Interviewer: Which surface of the phage gp6-like head-tail connector protein, from Bacillota, does this nanobody cover?

Designer: Mostly a greasy face built from helices, with small serines and alanines set among larger leucines, isoleucine and valine. A loop rich in acidic residues borders it. Everything here about structure and binding is inferred by computation, not observed.

Interviewer: Here are the two chains, with residues counted straight along each.

Target: MPGMTLLDKVKLHLRIDGSGDDVLLASLVSAAKQYLLNAGVREPNVEEEGNGKLSLYELAVSLYVGMIYDGDEKSKLDRAMTAIILQLKDYSGGDESA

Starting nanobody: QVQLQESGGGLVQAGGSLRLSCAASGTISKYILMGWYRQAPGKERELVASIINGGDTNYADSVKGRFTISRDNAKNTVYLQMNSLKPEDTAVYYCAVFRGGRSLRRGGFAYWGQGTQVTVSS

Co-folded model of the target and the binder:
């Protein structure tokens, strides 16, 4: 939806109502971005929305935040997250040549 | 297990400053998230400042620009610098760390300090 922040999209994915955990969730989004950056994936700019990279990045952030927020430590680095990171790196490889 | 001990609270006049410290008995650099909560009488606990392992910080709107969270990993200590204090900042302040394995949706921070009182008089 136009105008939704990354935090808003994460809250939608996690079915979080209200704003009582917004500071906590913003911190977890920051942690997710750092985790992805350390894995070689930077946050896409808005011009990358049309090729699916932004949507996939937002999914990765939501999965990371959800894993932490809901307490499933064993799923932190599961195969789905790894596969998404590899897909995101494919997009990034094309962007750096410009 | 980690033990957390807050210090630096006290009575201060409005407009004043305090620096809270949270000494940890374990290695804090391995936690995803560390933060300061506060609880005023009759209110629920509120996260006012947080810092992640990578150094990024987040603040509640009510304290943004006035409070600064920081950490010193060598000393296993988290700090909260509180400037331009207001009577509304009066609360017990708690240090908390998150290491995973418990749901935050269910209030499951694993480790809390005992709290330090901050009282801001007008």
């Amino acid at each position: 939806m136009p105008g939704m922040t990354l935090l808003d999209k994460v809250k939608l994915h996690l079915r979080i109502d209200g704003s009582g955990d917004d500071v906590l969730l913003a911190s977890l989004v920051s942690a997710a971005k750092q985790y992805l950056l350390n894995a070689g994936v930077r946050e896409p700019n808005v011009e990358e929305e049309g090729n699916g990279k932004l949507s996939l990045y937002e999914l990765a952030v939501s999965l990371y935040v959800g894993m932490i927020y809901d307490g499933d430590e064993k799923s932190k680095l599961d195969r789905a997250m790894t596969a998404i990171i590899l897909q995101l790196k494919d997009y990034s490889g094309g962007d750096e040549s410009a | 297990q980690v033990q957390l001990q807050e210090s630096g609270g006290g009575l201060v006049q409005a407009g004043g400053s305090l620096r809270l410290s949270c000494a940890a008995s374990g290695t804090i650099s391995k936690y995803i998230l560390m933060g300061w909560y506060r609880q005023a009488p009759g209110k629920e606990r509120e996260l006012v400042a947080s810092i992640i392992n990578g150094g990024d910080t987040n603040y509640a709107d009510s304290v943004k620009g006035r409070f600064t969270i920081s950490r010193d990993n060598a000393k296993n200590t988290v700090y909260l610098q509180m400037n331009s204090l207001k009577p509304e900042d009066t609360a017990v302040y708690y240090c908390a760390v998150f290491r995973g394995g418990r749901s935050l949706r269910r209030g499951g921070f694993a480790y809390w300090g005992q709290g330090t009182q901050v009282t801001v008089s007008s």

How does the starting design sit on that face?

Designer: CDR1 puts I32 on the target's I68 and L33 on its L24. In CDR2, S50, I52 and N58 gather around the target's A26, S27, S30 and A31. In CDR3, L104 and R105 pair with the backbone of target Y69, and R105 forms a salt bridge with target D70. Framework L47 packs on target V23 and L24. This design is the first parent.

Interviewer: Consider a mutant with S103G and L104E, both in CDR3. Do they make this a weaker binder of the target?

Designer: In the parent, S103's side chain hydrogen-bonds to the backbone of target Y69, and S103 also packs against D70. L104 packs on target L24 and Y69 and shares a backbone-to-backbone hydrogen bond with Y69. The prediction is yes, weaker, so the parent stays. The model gives no reliable placement for the mutant, so new contacts can't be read. Glutamate probably suits this spot poorly, since it brings a charge to greasy L24.

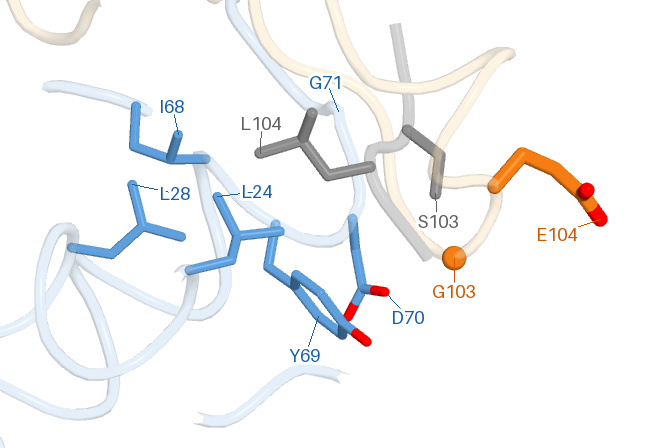
L104E and S103G laid onto the earlier design's pose, with the old side chains gray, the new ones orange and target residues including L24, Y69 and D70 blue. Here and below, any dashes link polar atoms that lie close in one sampled model; some don't hold up in repeat predictions, and the text doesn't count them.

Interviewer: How do G100F and R102T, also in CDR3, change affinity for the target?

Designer: G100 only grazes target E73, and R102 makes slight contact with I68 and G71. Together the substitutions are predicted to raise affinity. F100 now packs on target I68 and K74, while T102 touches as little as R102 did. Nearby, G101 gains a backbone-to-backbone hydrogen bond with target D72, though S103 stops packing on D70 and F109 leaves L24. The added aromatic surface is a likely reason. Both substitutions carry forward into a new parent.

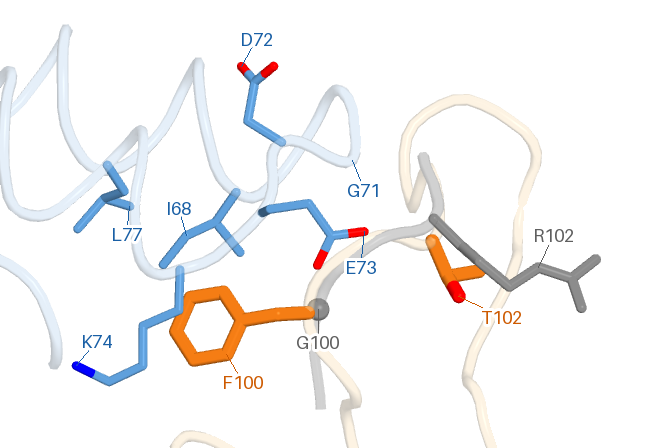
G100F and R102T beside target residues I68, G71, D72, E73, K74 and L77.

Interviewer: Would you expect Y59S in CDR2 with F98L in CDR3 to destabilise the complex?

Designer: Y59 has slight contact with target V23, and F98 packs on I68. No, the predicted stability stays about the same, and the parent is kept. S59 still brushes V23, while L98 touches I68 and L28 only lightly. F109 regains its packing on target L24, but R105 loses its backbone hydrogen bond with Y69. Perhaps these small gains and losses cancel.

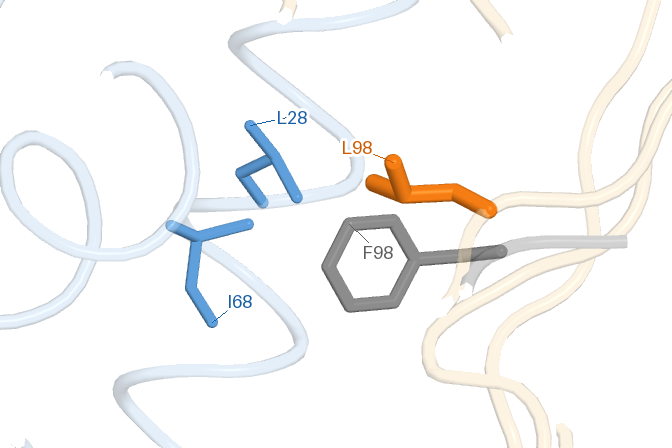
F98L beside target residues L28 and I68.

Interviewer: If you have time, could you check whether I52Y, F100L and S103L give the target a stronger partner than the parent?

Designer: I52, in CDR2, packs on target S27, S30 and A31. F100 packs on I68 and K74, and S103's side chain hydrogen-bonds to the backbone of Y69. No, the mutant is predicted to be a much weaker partner, so the parent stands. Its pose is too uncertain to show what replaces those contacts. One plausible factor is that leucine at 103 can't make serine's side-chain hydrogen bond.

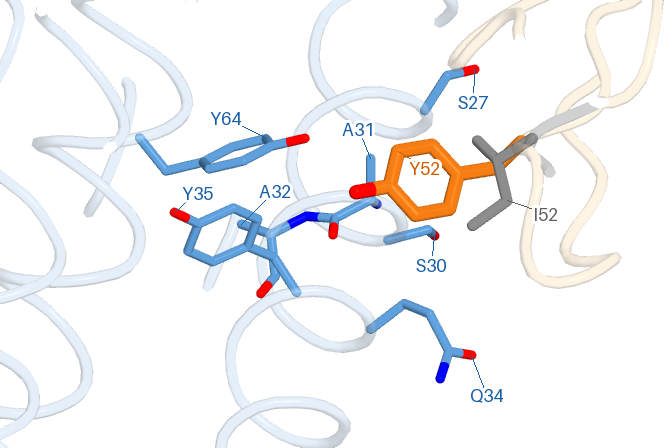
I52Y laid onto the earlier design's pose, near target residues S27, S30, A31 and Q34.

Interviewer: True or false: the mutant with I32L, G101E and S103D would outperform the parent.

Designer: I32 packs on target I68, G101 holds the backbone hydrogen bond with D72, and S103's side chain reaches the backbone of Y69. False, it is expected to underperform, and the parent remains. L32 keeps I68 and adds A31, but E101 has no steady contact and D103 merely grazes G71. Two new negative charges near target D70, D72 and E73 probably meet repulsion.

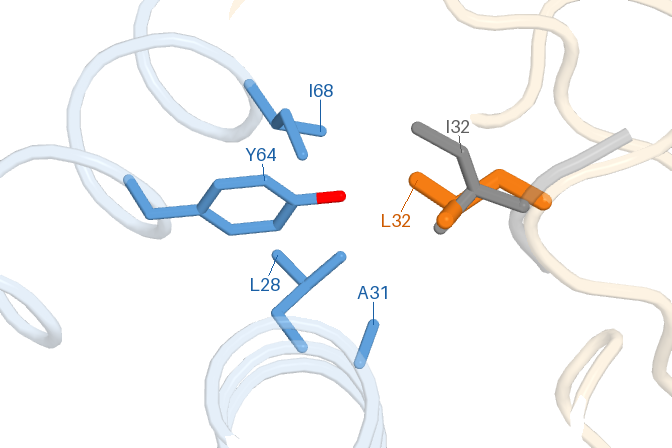
I32L beside target residues L28, A31, Y64 and I68.

Interviewer: Turn to CDR2, with S50T and N58V. Do they make this a weaker binder?

Designer: S50 hydrogen-bonds to target S27. N58 does too, and also packs on A26. No, the mutant is predicted to be a stronger binder. T50 keeps the hydrogen bond and now packs on S27 as well. V58 gives up its hydrogen bond but packs on target V23, A26 and S27. Extra nonpolar surface probably suits this patch. Both substitutions join the parent.

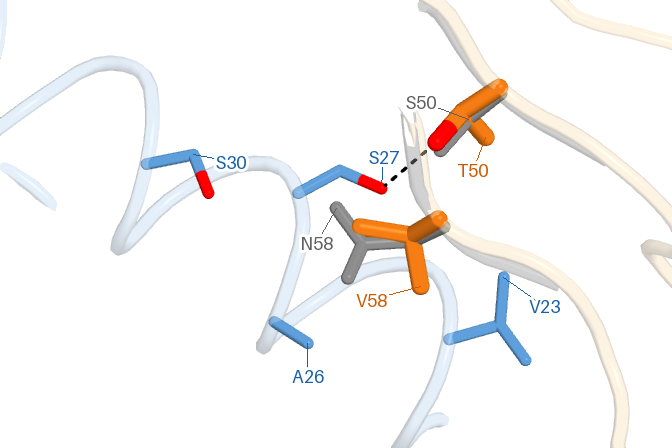
N58V and S50T beside target residues V23, A26, S27 and S30.

Interviewer: How do L33I in CDR1 and G101Y in CDR3 change affinity?

Designer: L33 now packs on target S27 and L28, and G101 has its backbone hydrogen bond with D72. The pair is predicted to lower affinity, so the parent is unchanged. I33 keeps the same two neighbors. Y101 packs on target E73, but the hydrogen bond with D72 is gone, and that loss may outweigh the new packing.

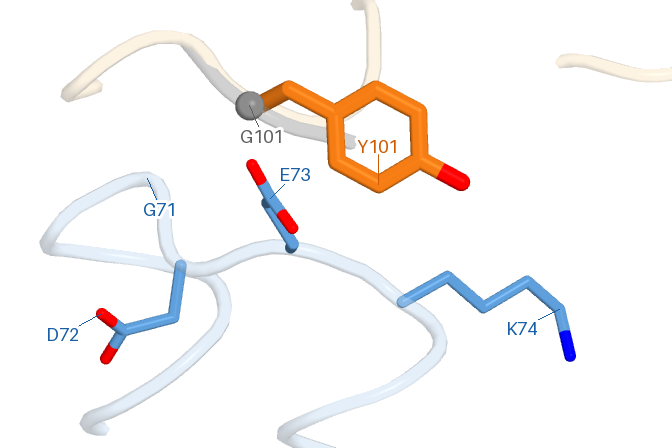
G101Y beside target residues G71, D72, E73 and K74.

Interviewer: Would you expect T50Q and F100W to destabilise the complex?

Designer: T50 hydrogen-bonds to target S27 and packs on it, while F100 packs on I68, E73 and K74. Yes, the complex is predicted to be destabilised, and badly; the parent stays. Q50 bonds to the backbone of S27 without packing there, and W100 keeps F100's neighbors and adds L77. However, the whole pose shifts. Y37 gains V23 and a hydrogen bond to S27, I52 trades S30 for Q34, and L47 loses V23 and L24. The larger side chains may force that shift.

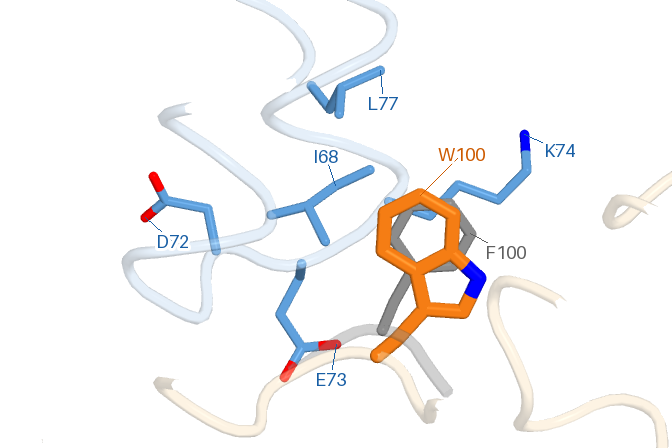
F100W beside target residues I68, D72, E73, K74 and L77.

Interviewer: Could you check whether V58W, F100W and R105I make a stronger partner than the parent?

Designer: V58 packs on target V23, A26 and S27, and F100 on I68, E73 and K74. R105 packs on Y69 and forms the salt bridge with D70. No, a far weaker partner is predicted, and the parent holds. W58 loses V23, while W100 swaps E73 for Y64 and L77. I105 has no steady contact, and L104 leaves L24. Uncharged isoleucine can't replace the salt bridge, which may be part of the cost.

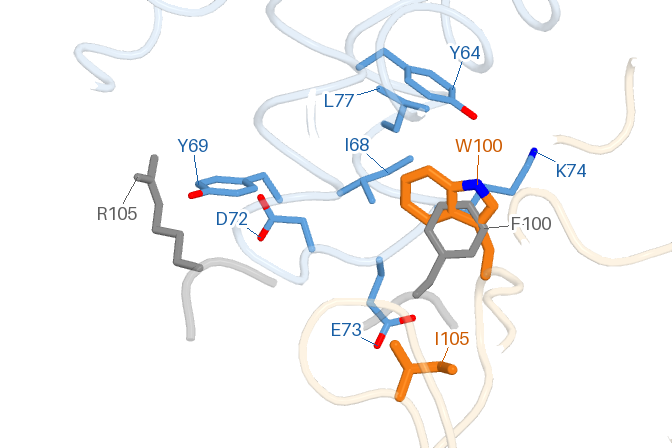
F100W and R105I beside target residues Y64, I68, Y69, K74 and L77.

Interviewer: True or false: L33Y, I52L and L104G together would outperform the parent.

Designer: L33 packs on target S27 and L28, I52 on S30 and A31, and L104 on L24 and Y69, with its backbone bonded to Y69. False, the mutant is expected to fall far short, and the parent stays. No trustworthy pose emerges, so its contacts are unknown. Glycine at 104 has no side chain to fill leucine's place, a likely contributor.

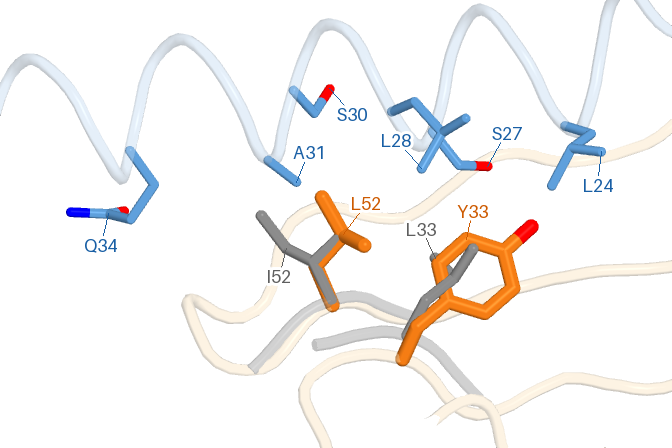
L33Y and I52L laid onto the earlier design's pose, near target residues L24, S27, L28, S30 and A31.

Interviewer: Do T50L and F109Y make this a weaker binder?

Designer: T50 bonds to and packs on target S27; F109, in CDR3, has no steady contact in this parent. Yes, much weaker by prediction, so neither is kept. L50 only brushes S27, and Y109 still finds no steady contact. The pose shifts: V58 gains target A31, but L33 loses S27 and L47 loses V23 and L24. Leucine can't make threonine's hydrogen bond, which probably hurts.

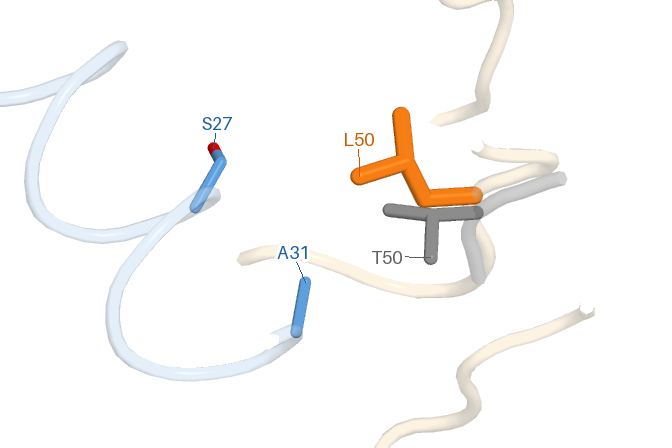
T50L beside target residues S27 and A31, with the old binder laid onto the new pose.

Interviewer: How do I52Y and D56Q, both in CDR2, change affinity?

Designer: I52 packs on target S30 and A31, and D56 lightly touches S30. The two are predicted to lower affinity by a wide margin, and the parent stays. Yet Y52 packs on target A31 and Q34, and Q56 gains a hydrogen bond to Q34. Those contacts look respectable and don't explain the drop.

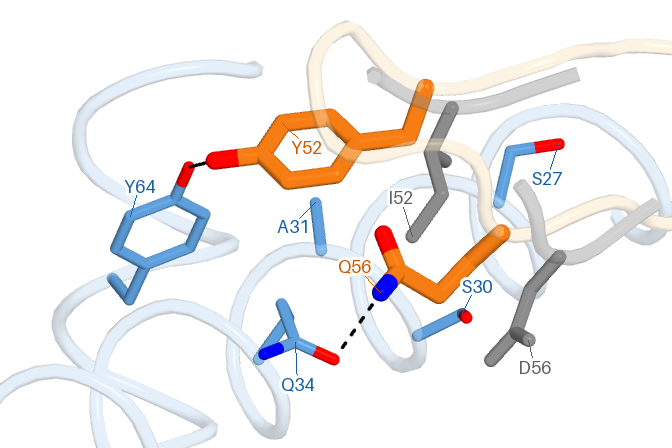
I52Y and D56Q beside target residues S27, S30, A31, Q34 and Y64.

Interviewer: Would I32L, G101S and R105S destabilise the complex?

Designer: I32 packs on target I68, G101 bonds with the backbone of D72, and R105 packs on Y69 and bridges to D70. Yes, the complex is predicted to be strongly destabilised, leaving the parent in place. L32 adds A31, but S101 has no steady contact and S105 only skims Y69. L104 also loses L24 and its backbone bond with Y69. Losing so many CDR3 contacts together probably matters, though no single substitution can be blamed.

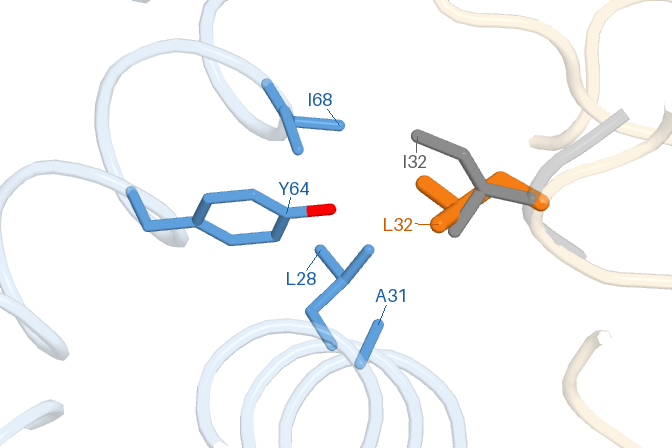
I32L beside target residues L28, A31, Y64 and I68.

Interviewer: Do L33G and R105S give the target a stronger partner than the parent?

Designer: L33 packs on target S27 and L28; R105 packs on Y69 and holds the D70 salt bridge. No, a roughly equivalent one is predicted, so the parent is retained. G33 makes no steady contact. S105 still packs on Y69 and gains a backbone-to-backbone hydrogen bond with it. I52 adds S27, S103's side chain bonds to Y69's backbone, and L104 adds L28. These gains may offset the lost salt bridge.

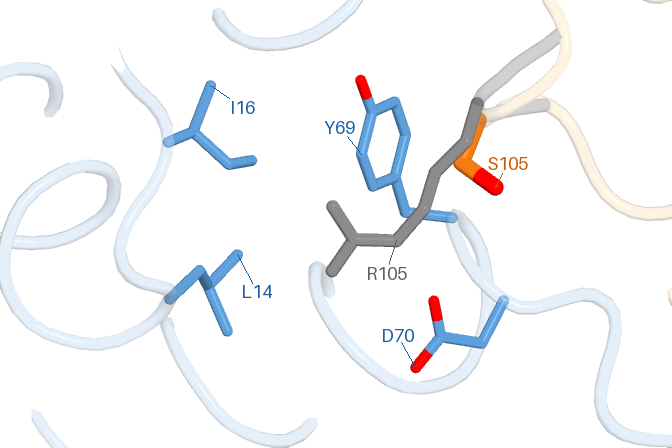
R105S beside target residues L14, I16, Y69 and D70.

Interviewer: True or false: L33Y with F100Y would outperform the parent.

Designer: L33 packs on target S27 and L28, and F100 on I68, E73 and K74. False, the mutant is expected to underperform, and the parent stays. Y33 keeps only L28, and Y100 keeps I68 and K74 but not E73. The lost contacts point the same way as the prediction, but don't show which substitution matters more.

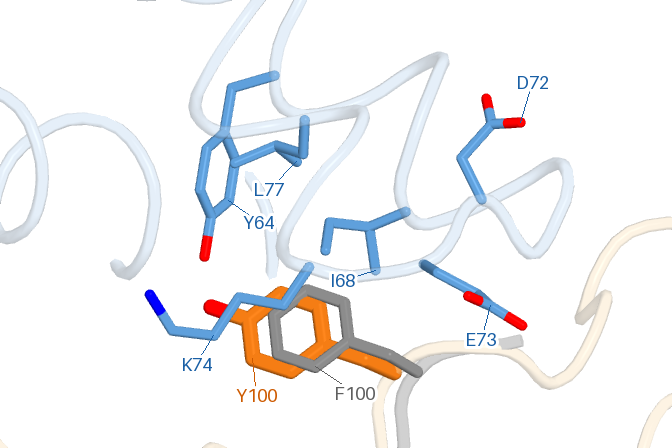
F100Y beside target residues Y64, I68, E73, K74 and L77.

Interviewer: Do D56Y and G101D make this a weaker binder?

Designer: D56 lightly touches target S30, and G101 has its backbone bond with D72. Yes, much weaker by prediction; the parent is unchanged. The mutant's placement can't be trusted, so nothing can be said of new contacts. Aspartate at 101 would put a negative charge near target D72 and E73, where repulsion is likely.

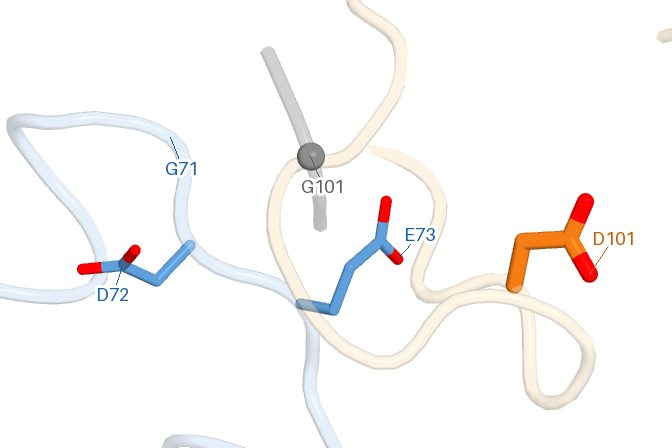
G101D laid onto the earlier design's pose, near target residues G71, D72 and E73.

Interviewer: How do I32Y and R105V change affinity?

Designer: I32 packs on target I68, and R105 on Y69 with its salt bridge to D70. This mutant's predicted affinity is lower, so the parent stays. Y32 adds L28, V105 still packs on Y69, and S103's side chain bonds to Y69's backbone. Valine can't form the salt bridge, but R105S also loses it in a mutant that ties, so that loss alone doesn't settle the matter.

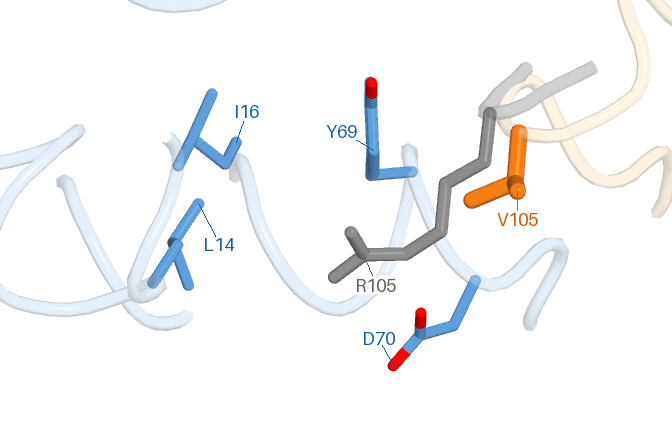
R105V beside target residues L14, I16, Y69 and D70.

Interviewer: Would G54A in CDR2, with F98Y and G107D in CDR3, destabilise the complex?

Designer: G54 just grazes target Q34, and neither F98 nor G107 has steady contact in this parent. No, the complex is predicted to be stabilised. A54 packs on Q34 and Y98 on I68, while D107 still touches nothing steadily. F100 adds target L77, L104 adds L28, and S103's side chain bonds to Y69's backbone, though L33 loses S27. The broader packing probably helps. All three substitutions carry forward.

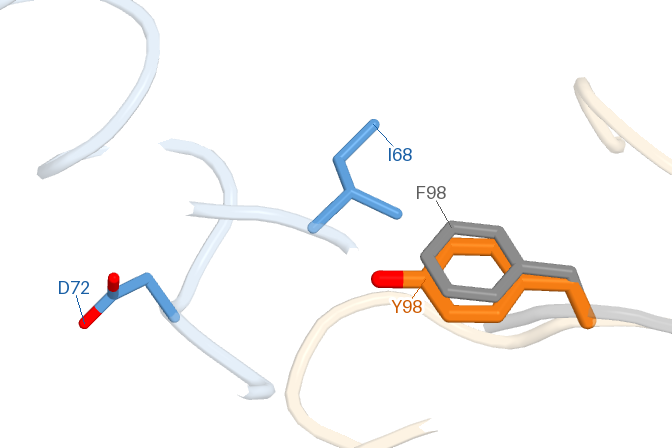
F98Y beside target residues I68 and D72.

Interviewer: So which design is best overall?

Designer: This last one, predicted to be far better than the start. It carries S50T, G54A, N58V, F98Y, G100F, R102T and G107D.

Final nanobody: QVQLQESGGGLVQAGGSLRLSCAASGTISKYILMGWYRQAPGKERELVATIINAGDTVYADSVKGRFTISRDNAKNTVYLQMNSLKPEDTAVYYCAVYRFGTSLRRDGFAYWGQGTQVTVSS

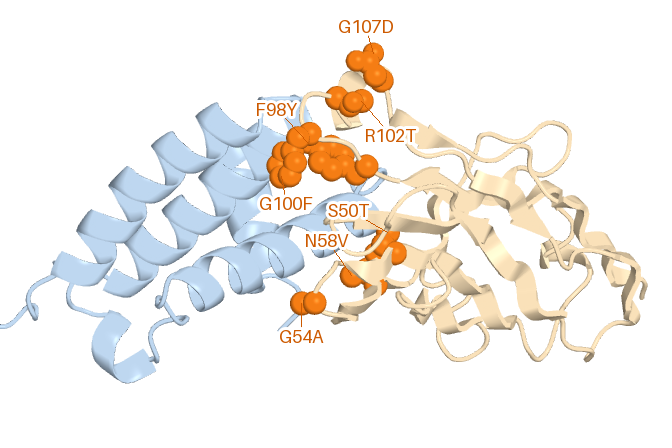
The whole final complex, with the target pale blue, the binder pale orange and the side chains that differ from the start as orange spheres.

Interviewer: What does this target want from a binder?

Designer: Substitutions always come in groups here, so each lesson is a leaning. In CDR2, the predictions favor compact side chains: threonine at 50 to bond with target S27, isoleucine at 52, alanine at 54 and valine at 58. Glutamine or leucine at 50, tyrosine or leucine at 52, and tryptophan at 58 all appear in mutants predicted to be much weaker.

In CDR3, they favor phenylalanine at 100 over leucine, tyrosine or tryptophan, and leucine at 104 over glutamate or glycine. Serine at 103 can bond to Y69's backbone, and glycine, leucine and aspartate there all sit in mutants predicted to be weaker. Glycine at 101 pairs with D72's backbone, and all four replacements accompany predicted losses. Tyrosine at 98 looks good, and leucine there appears in a tie.

Arginine at 105 suits acidic D70 but may not be essential, since serine there appears in both a tie and a mutant predicted to be much weaker. In CDR1, isoleucine at 32 is the safer choice, while 33 may be more forgiving, as even glycine appears in a tie. Above all, the predictions favor avoiding new negative charge beside the acidic loop, and bulk against the small residues of the helices.